The surface this nanobody covers is part helix and part loop. Helices supply tyrosines and small aliphatic side chains mixed with polar and charged ones, and beside them lie several loops, including a serine-rich stretch near the N-terminus. The target is a bacterial DUF7660 domain-containing protein, possibly just one domain of it.

Target sequence: MNDLDLYSSETSAVKSRHDFIEFLNNLLTDYQKTGKNWENQNLRDFLEALASYAADVDGYYQNLAKAGGEEIDADTASWRVFADMLRSATVYE

Starting nanobody: EVQLVESGGGLVQPGGSLRLSCAASGRTFYIVPRGWFRQAPGQEREFVALIYLDTGSTDYSDSAKGRFTISRDNAKNTVYLQMNSLKPEDTGVYFCAALDPSRPSYIYWGQGTQVTVSS

Predicted starting complex, target first:
């Protein structure tokens, strides 16, 4: 179960619509199995966190680039950026 | 809260090897990059290596390429830095870092482990 839960939230491999669908199914499975570990467990809290995180996500990509990682533009829509937002909304406060 | 604990530092002769470990504990992060940085006295922390825990992709500083290897054990939530062909200029405190997407302006740092390369 831990290996499945770990993979349910991975985003750096999310490149296509197919990858994004798989990510969403894994996120749903994570909620069903360990949703008590999410900070934002109801729709209102989740949507609020998603909107707030979307405003802040560029800070994460800036830190990633400073650490020698890939350069990601938060203003360029992509399946990876959407997945990052959804994953972080589970716990963003 | 995430805690990062480094280990494996020590004193080694030039040309020697060390393997550093960084174990993460606390609330489970969904896949985030982990890295190693180092700091010599009087210097700023400098990037050494980064690994993406989901894909295993890595990146290295110029000084680390060919000598250091970062690796992961996701089941143990641990990353490693294998340092070979060590030189005196590799001396410093080595810090593990984790990028937390849920705190986008924040980098988690360990307390560091001392690596000393001298005769």
């Amino acid at each position: 179960m831990n290996d499945l839960d770990l993979y349910s939230s991975e985003t750096s491999a999310v490149k296509s619509r197919h990858d994004f669908i798989e990510f969403l199914n894994n996120l749903l499975t994570d909620y069903q199995k360990t949703g008590k570990n999410w900070e934002n467990q109801n729709l209102r809290d989740f949507l609020e966190a998603l909107a707030s995180y979307a405003a802040d996500v560029d800070g994460y990509y800036q830190n990633l680039a400073k650490a020698g990682g890939e350069e990601i533009d938060a203003d360029t829509a992509s399946w990876r950026v959407f997945a990052d937002m959804l994953r972080s909304a589970t716990v963003y406060e | 809260e995430v805690q990062l604990v480094e280990s494996g530092g020590g004193l080694v002769q030039p040309g020697g090897s060390l393997r550093l470990s960084c174990a993460a504990s606390g609330r489970t992060f969904y896949i985030v990059p982990r890295g190693w940085f180092r700091q010599a006295p009087g210097q700023e922390r400098e990037f050494v290596a980064l690994i993406y825990l989901d894909t295993g992709s890595t990146d290295y500083s110029d000084s680390a390429k060919g000598r250091f290897t970062i690796s992961r054990d996701n089941a143990k939530n641990t990353v490693y830095l294998q340092m070979n062909s060590l030189k005196p200029e590799d001396t410093g405190v080595y810090f593990c870092a984790a990028l937390d997407p849920s705190r986008p302006s924040y980098i988690y740092w360990g307390q560091g482990t001392q690596v000393t390369v001298s005769s």

Numbering runs sequentially along each chain, with no antibody scheme. Every structure and binding outcome here is a computed estimate, and none has been measured. Each mutant is made from the incumbent, the best design so far, and compared with it. Mutations are always in the binder.

What does P104G, in CDR3, do to the starting design? It is predicted to be damaging. Neither version settles into a reliable position on the target, so contacts cannot explain the result. Glycine may loosen a loop that proline restrains. The proline stays.

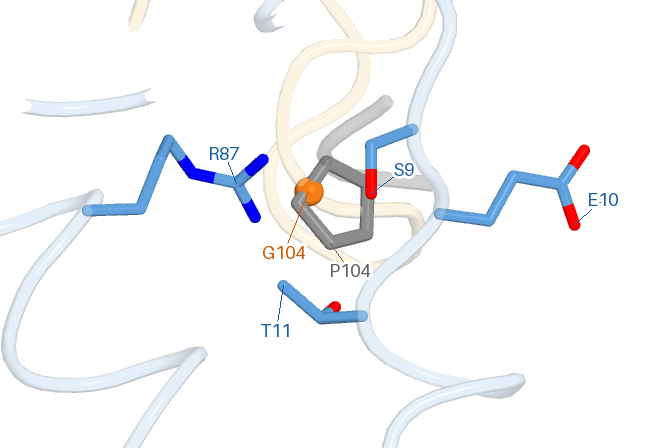
P104G near target S9, E10, T11 and R87, with the old binder overlaid on the new pose, the old side chain gray, the new one orange and target residues blue. Here and below, any dashes link polar atoms that lie close in one sampled model; the text follows the consensus of the predictions, so the two can differ.

How about Y30S and I31L in CDR1, with T55S in CDR2? This mutant is a better predicted binder, and all three mutations are carried forward. A defined pose now appears: L31 rests against target S8, S30 grazes target D5 and S8, and S55 brushes target S12. Smaller or differently branched side chains may let these loops approach the N-terminal stretch, though no single mutation can take the credit.

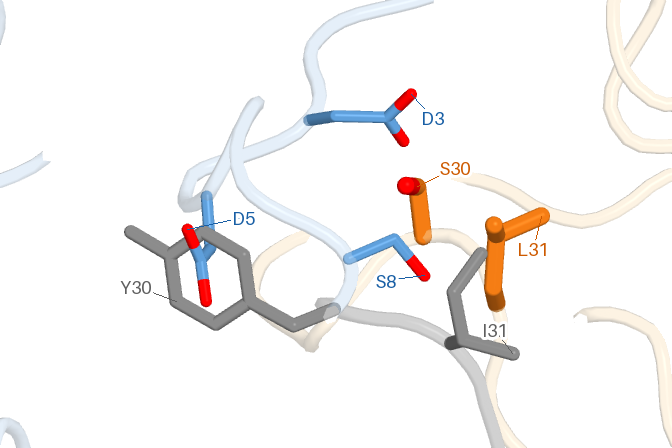
Y30S and I31L near target D3, D5 and S8, with the old binder overlaid on the new pose.

What happens with P101R in CDR3? It is predicted to be severely damaging and is dropped. In the incumbent, P101 lies against target Y60 and makes a backbone hydrogen bond to target Y53. With arginine, no dependable pose is found. A long, charged chain is presumably a poor substitute for a compact ring beside these tyrosines.

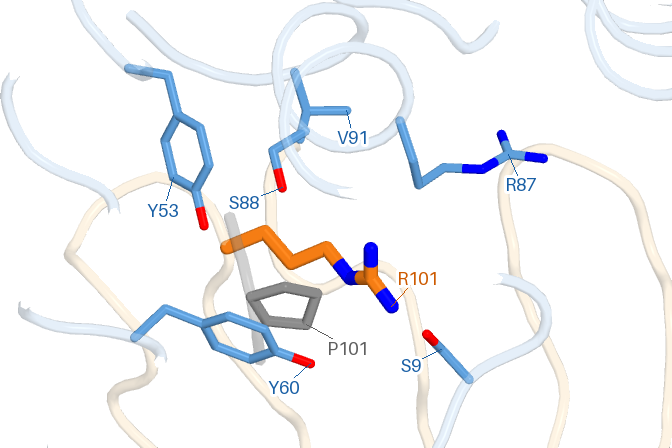
P101R with target Y53, Y60, R87 and S88.

And P33L in CDR1, paired with S105D in CDR3? The pair is expected to help greatly and gives us a new incumbent. The mutated residues themselves do little: P33 sat against target L64, whereas L33 only skims L64 and A67, and position 105 just brushes target N63 before and after.

The binder as a whole shifts, however. Its S30, L50 and D54 now meet target Y7, G68 and S8 respectively, while its F29, L31 and F47 give up target R87, S8 and A67. The gain plausibly comes from this reseating, but we cannot tell which mutation drives it.

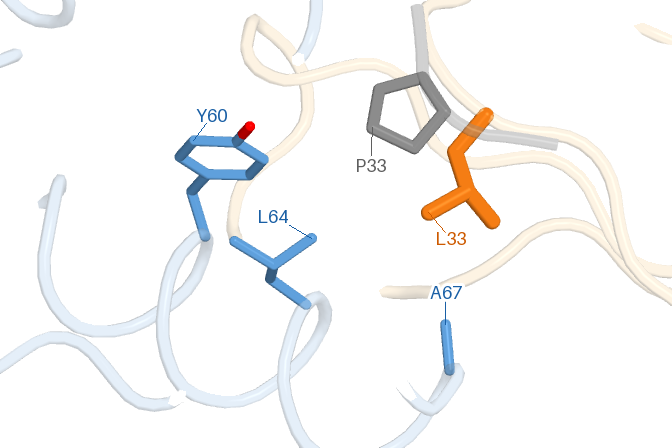
P33L with target Y60, L64 and A67.

What if CDR2 takes Y52K, D54Y and S57F together? We get a much poorer predicted binder, with no reliable placement, and discard it. Y52 had lightly touched target L64, G69 and E70, D54 had leaned on target S8, and S57 had no consistent partner. Losing one aromatic ring while adding two elsewhere may disturb the loop's fit, but the effects cannot be separated.

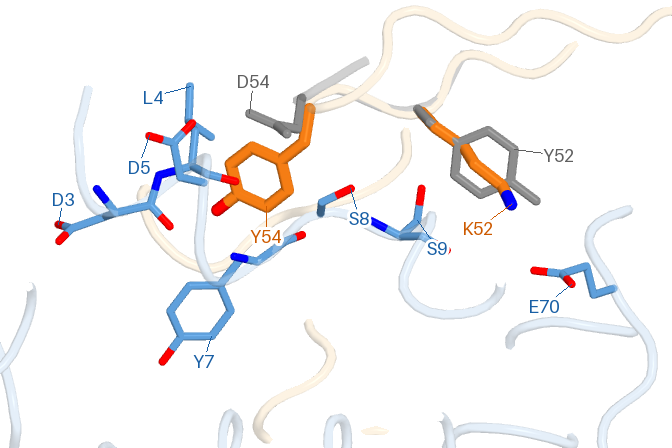
D54Y and Y52K near target Y7, S8, S9 and E70, overlaid on the earlier pose.

Where do Y52N in CDR2 and S102A and P104Y in CDR3 lead? They are expected to hurt badly and are not kept. The pose becomes uncertain. Y52 and S102 had made only glancing contacts, the latter with target Y53, S88, V91 and Y92. P104, though, nestles among target Y53, D56, G59, Y60 and Y92, with a backbone hydrogen bond to target N63. Tyrosine may be too large there, although it is only one suspect.

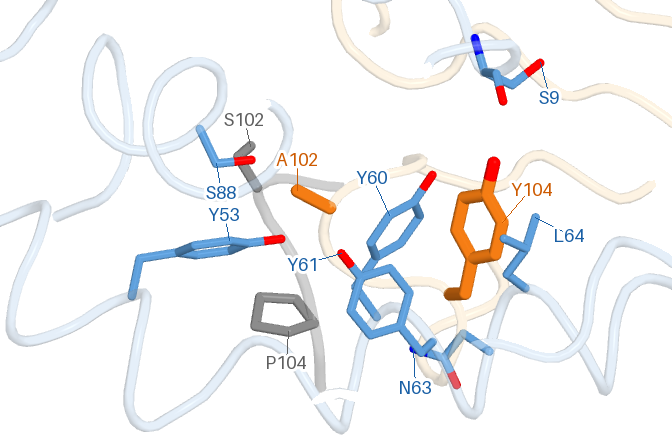
P104Y and S102A near target Y53, Y60, N63 and S88, overlaid on the earlier pose.

What do you make of S57D in CDR2 with L99G in CDR3? The mutant is expected to be a far weaker binder, so the incumbent stands. No clear binding position survives. S57 had no lasting contact, but L99 covered target Y60, N63 and L64. Removing that hydrophobic side chain is the likelier cause, though the added charge may contribute.

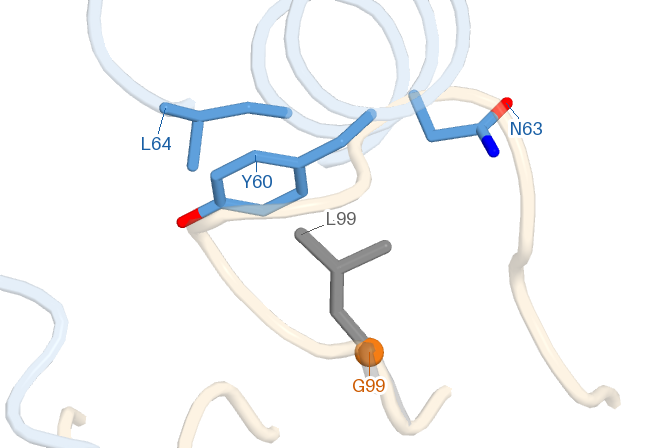
L99G near target Y60, N63 and L64, overlaid on the earlier pose.

How does P101R fare in the present background? It is again predicted to be severely damaging and is rejected. This time we have a pose to inspect. Arginine keeps the backbone bond to target Y53, forms a salt bridge with target D84, hydrogen-bonds to target T11 and S88, and lies along target R87 and S88. Elsewhere, binder R27 pairs with target E39 and binder S102 settles against target V91.

But position 101 leaves target Y60, binder F29 and S30 leave target Y7, and binder D54 leaves target S8. The new polar contacts apparently fail to repay these losses.

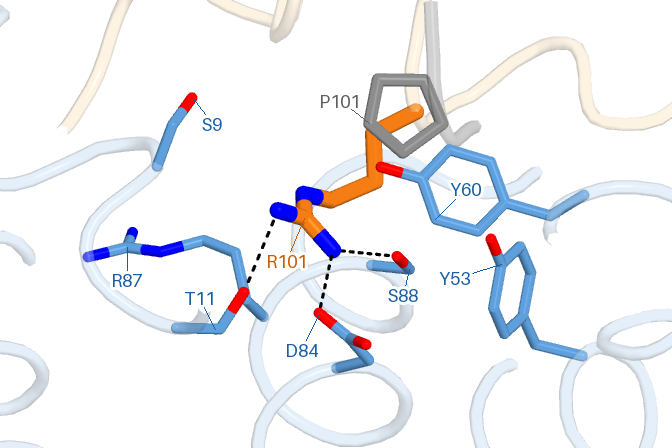
P101R with target T11, Y53, Y60, D84, R87 and S88.

What about V32P in CDR1? It makes a far poorer predicted binder, and valine is retained. V32 only grazes target Y7, Y60 and R87, yet the mutant cannot be placed with confidence. Those light contacts explain little. Proline restricts the backbone and removes its amide hydrogen, which may distort CDR1.

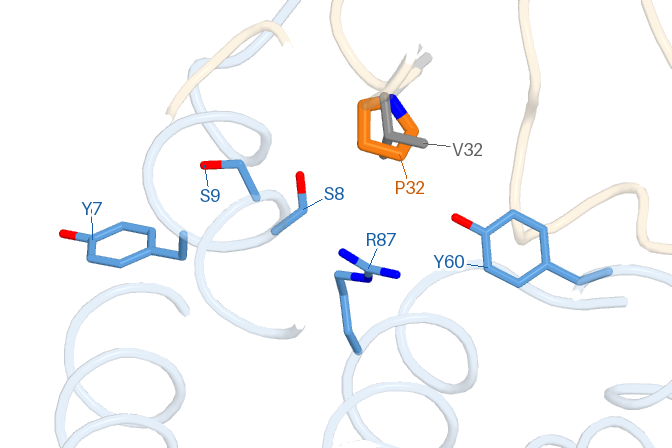
V32P with target Y7, Y60 and R87.

What does L99W do in CDR3? It is expected to hurt greatly and is set aside. Leucine's fit against target Y60, N63 and L64 gives way to an unresolved pose. Taken with the earlier glycine mutant, this suggests a space suited to a medium-sized hydrophobic side chain.

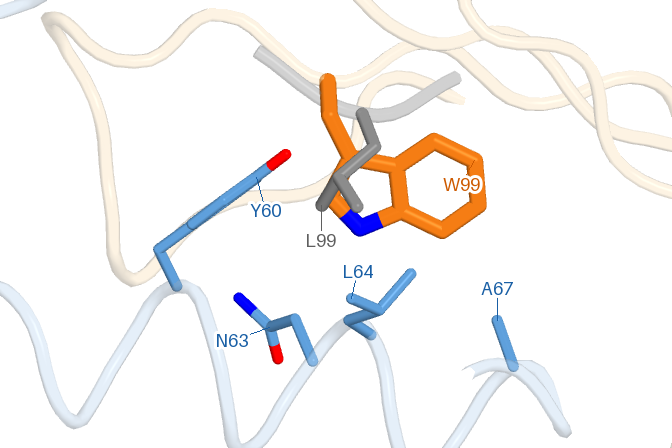
L99W with target Y60, N63, L64 and A67.

Suppose we combine F29A in CDR1 with P104E in CDR3? The result is expected to be a much weaker binder and goes no further. F29 had rested on target D3, Y7 and V91, and P104 among the tyrosines near target D56. The mutant has no trustworthy pose. Alanine removes an aromatic surface, and glutamate would bring negative charge near an aspartate, so either could be responsible.

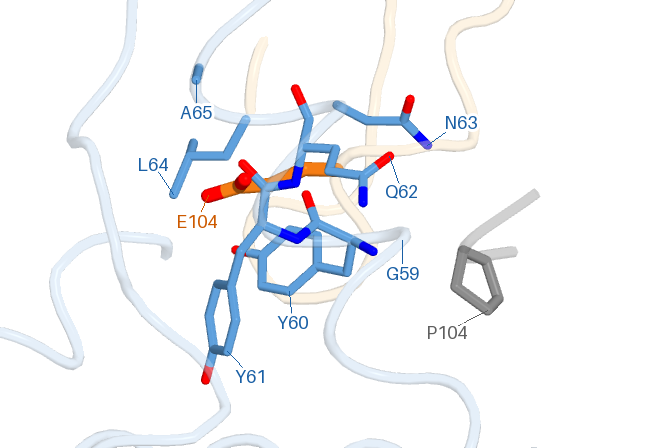
P104E near target G59, Y60 and N63, overlaid on the earlier pose.

What follows from R34M, D54S and P101Y, one in each CDR? The set is predicted to be damaging and is not adopted. Position 34 has no regular target contact either way, and position 54 trades target S8 for E10. Y101 keeps proline's contacts with target Y53 and Y60, reaches target R87, S88 and V91, and adds a backbone hydrogen bond to S88. Meanwhile binder F29 and S30 lose target Y7, and binder P104 loses target G59. Local gains again seem to come at the expense of the wider fit.

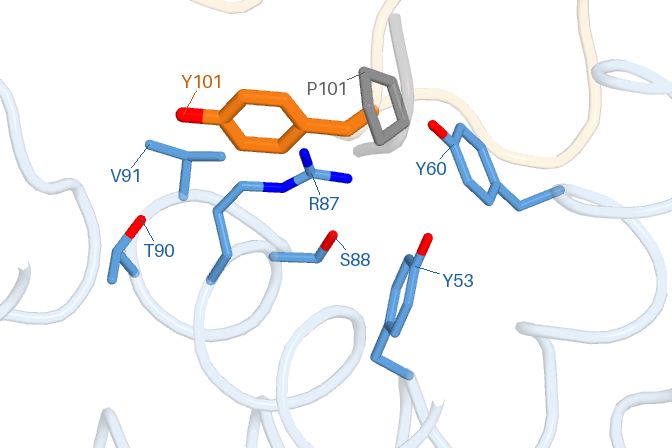
P101Y with target Y53, Y60, R87, S88 and V91.

What does Y52N do alone in CDR2? It is predicted to be highly damaging, so tyrosine stays. Although Y52 only brushes target L64, G69 and E70, asparagine leaves the binder without a definite pose. The ring may support the shape of CDR2 or fill space at the interface edge. This mutation could by itself account for the earlier result with S102A and P104Y, so we cannot pin that on either of them.

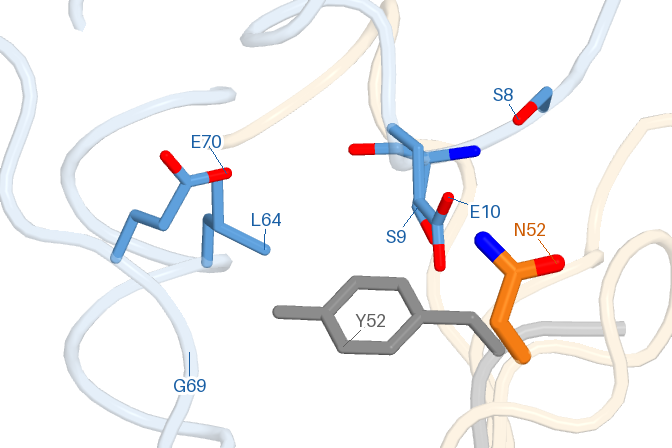
Y52N near target L64, G69 and E70, overlaid on the earlier pose.

And if F29H in CDR1 accompanies P104E and I107M in CDR3? This is a much poorer predicted binder, and none of the three is kept. The mutations replace F29 beside target D3, Y7 and V91, P104 in its tyrosine-lined niche, and I107 against target N63, and the placement becomes unreliable. Both P104E mutants fare badly, but both also alter F29, so the blame remains unassigned.

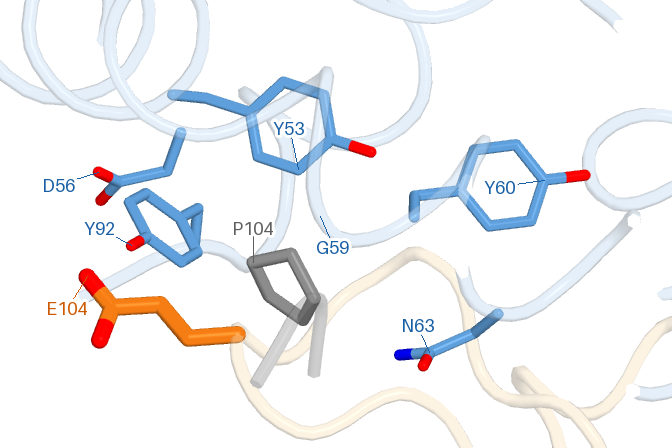
P104E near target Y53, D56, Y60, N63 and Y92, overlaid on the earlier pose.

How does P101Y behave by itself in CDR3? It is expected to hurt, and proline remains. Tyrosine again holds target Y53 and Y60 while extending to target R87, S88 and V91. Again binder F29 and S30 part from target Y7, and binder D54 also leaves target S8. The larger ring may lever the other loops away from the N-terminal stretch.

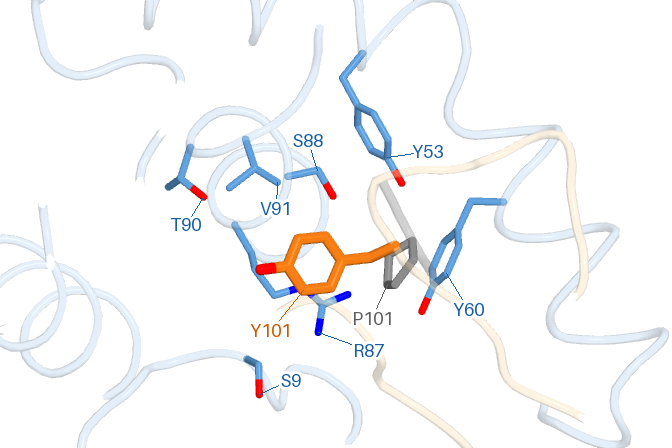
P101Y with target Y53, Y60, R87, S88 and V91.

What comes of Y52S and D54L in CDR2 with P101L in CDR3? The combination is expected to be a far weaker binder and is discarded. No convincing pose replaces the incumbent's, in which Y52 skims target L64, G69 and E70, D54 meets target S8, and P101 engages target Y53 and Y60. Positions 52 and 101 have each proved sensitive alone, so we learn little about leucine at 54.

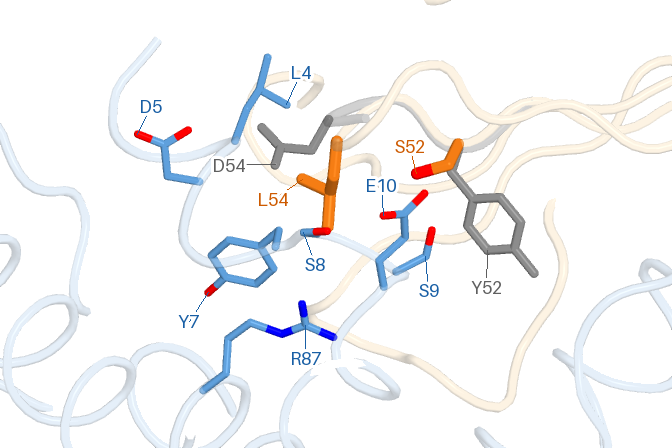
D54L and Y52S near target Y7, S8, S9 and E10, overlaid on the earlier pose.

What about D54M alone in CDR2? It is predicted to be advantageous, and this mutant becomes the incumbent. Aspartate touched only target S8. Methionine lies along target Y7, S8, S9 and E10 and makes a backbone hydrogen bond to E10, as binder S55 now does too. A long, flexible, uncharged chain seems able to follow this loop, and removing a negative charge near target E10 may also help.

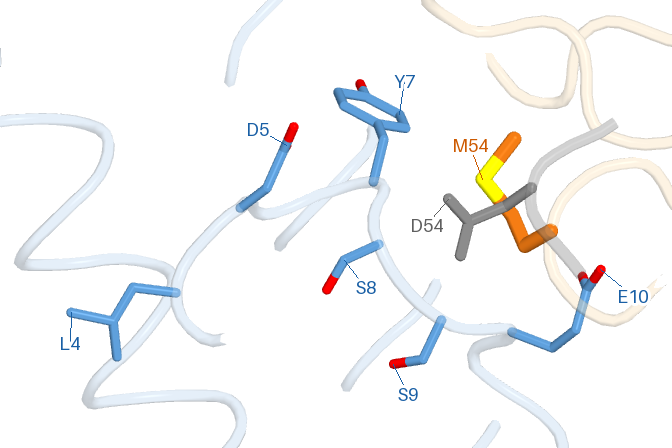
D54M with target Y7, S8, S9 and E10.

Now, what of P101F in CDR3? It gives a poorer predicted binder and is not retained. Phenylalanine preserves the contacts with target Y53 and Y60 and adds target Y7, R87 and S88. However, binder S30 loses target Y7, binder P104 loses target G59, and binder Y106 loses its backbone hydrogen bond to target N63. As with tyrosine and arginine, extra bulk appears to unsettle contacts elsewhere.

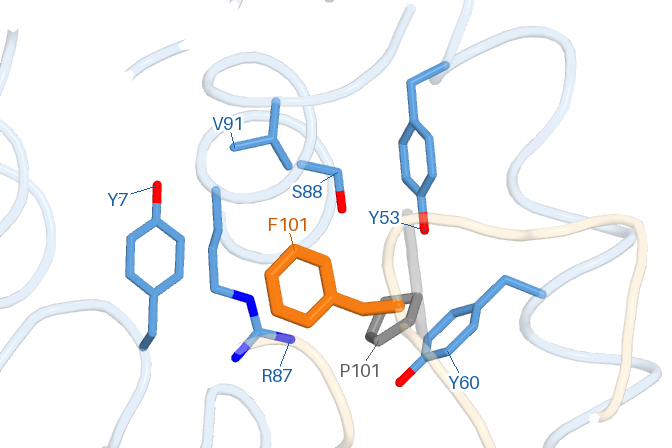
P101F with target Y7, Y53, Y60, R87 and S88.

What does M54T do in CDR2? It is expected to hurt greatly, so methionine stays. Threonine still touches target S8 and S9 but no longer Y7 or E10, and the backbone bonds from binder positions 54 and 55 to E10 both disappear. A short, branched side chain probably cannot span the loop. Charge removal alone therefore seems an insufficient explanation for methionine's advantage.

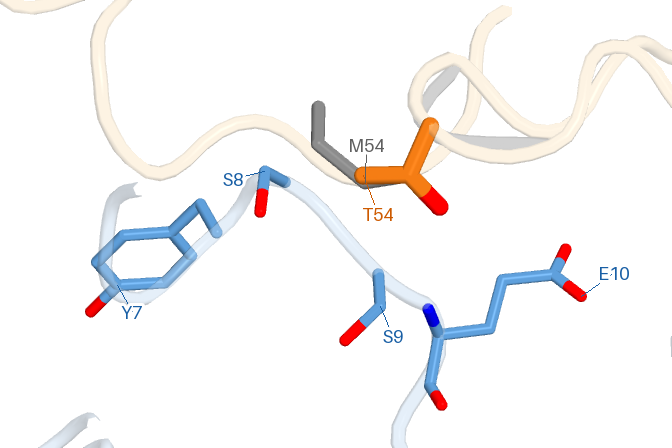
M54T with target Y7, S8, S9 and E10.

The best design overall carries Y30S, I31L, P33L, D54M, T55S and S105D. It is a far better predicted binder than the start, with a confidently modelled interface.

Its sequence: EVQLVESGGGLVQPGGSLRLSCAASGRTFSLVLRGWFRQAPGQEREFVALIYLMSGSTDYSDSAKGRFTISRDNAKNTVYLQMNSLKPEDTGVYFCAALDPSRPDYIYWGQGTQVTVSS

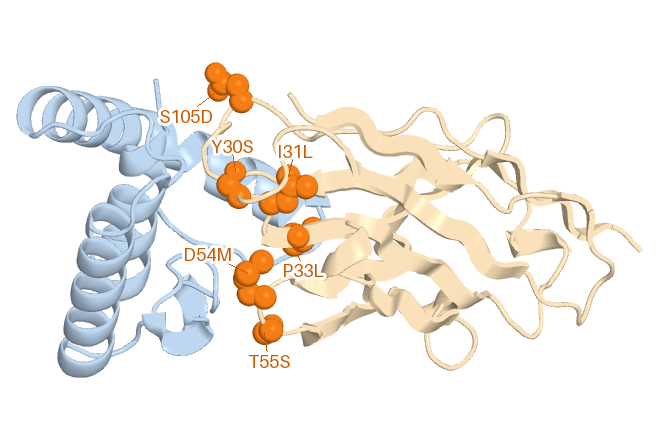
The whole final complex, with the target pale blue, the binder pale orange and side chains that differ from the start as orange spheres.

So what does this target want? The predictions favor a compact, largely nonpolar CDR3 against the helical surface around target Y53, Y60, N63 and L64. That means a medium-sized leucine at binder position 99 and proline at 101. Proline at 104 also looks well suited, though it was changed alone only in the starting design. Backbone hydrogen bonds tie binder P101 to target Y53, and binder P104 and Y106 to target N63.

The predictions also favor holding the target's N-terminal loop at the same time, with binder F29 and S30 against Y7, a long, flexible methionine at 54 along Y7 to E10, and S55 bonded to E10. Binder position 52 prefers tyrosine, which in the final model touches target E10 and hydrogen-bonds to the backbone of target E70. Binder R27 and V32 meet target V91 and Y60, while binder F37, F47 and L50 cover target A67 and G68.

They argue against tryptophan at 99, proline at 32, asparagine at 52, threonine at 54, and arginine or an aromatic ring at 101. On this surface, a side chain that gains contacts of its own can still weaken predicted binding when its neighbours lose theirs.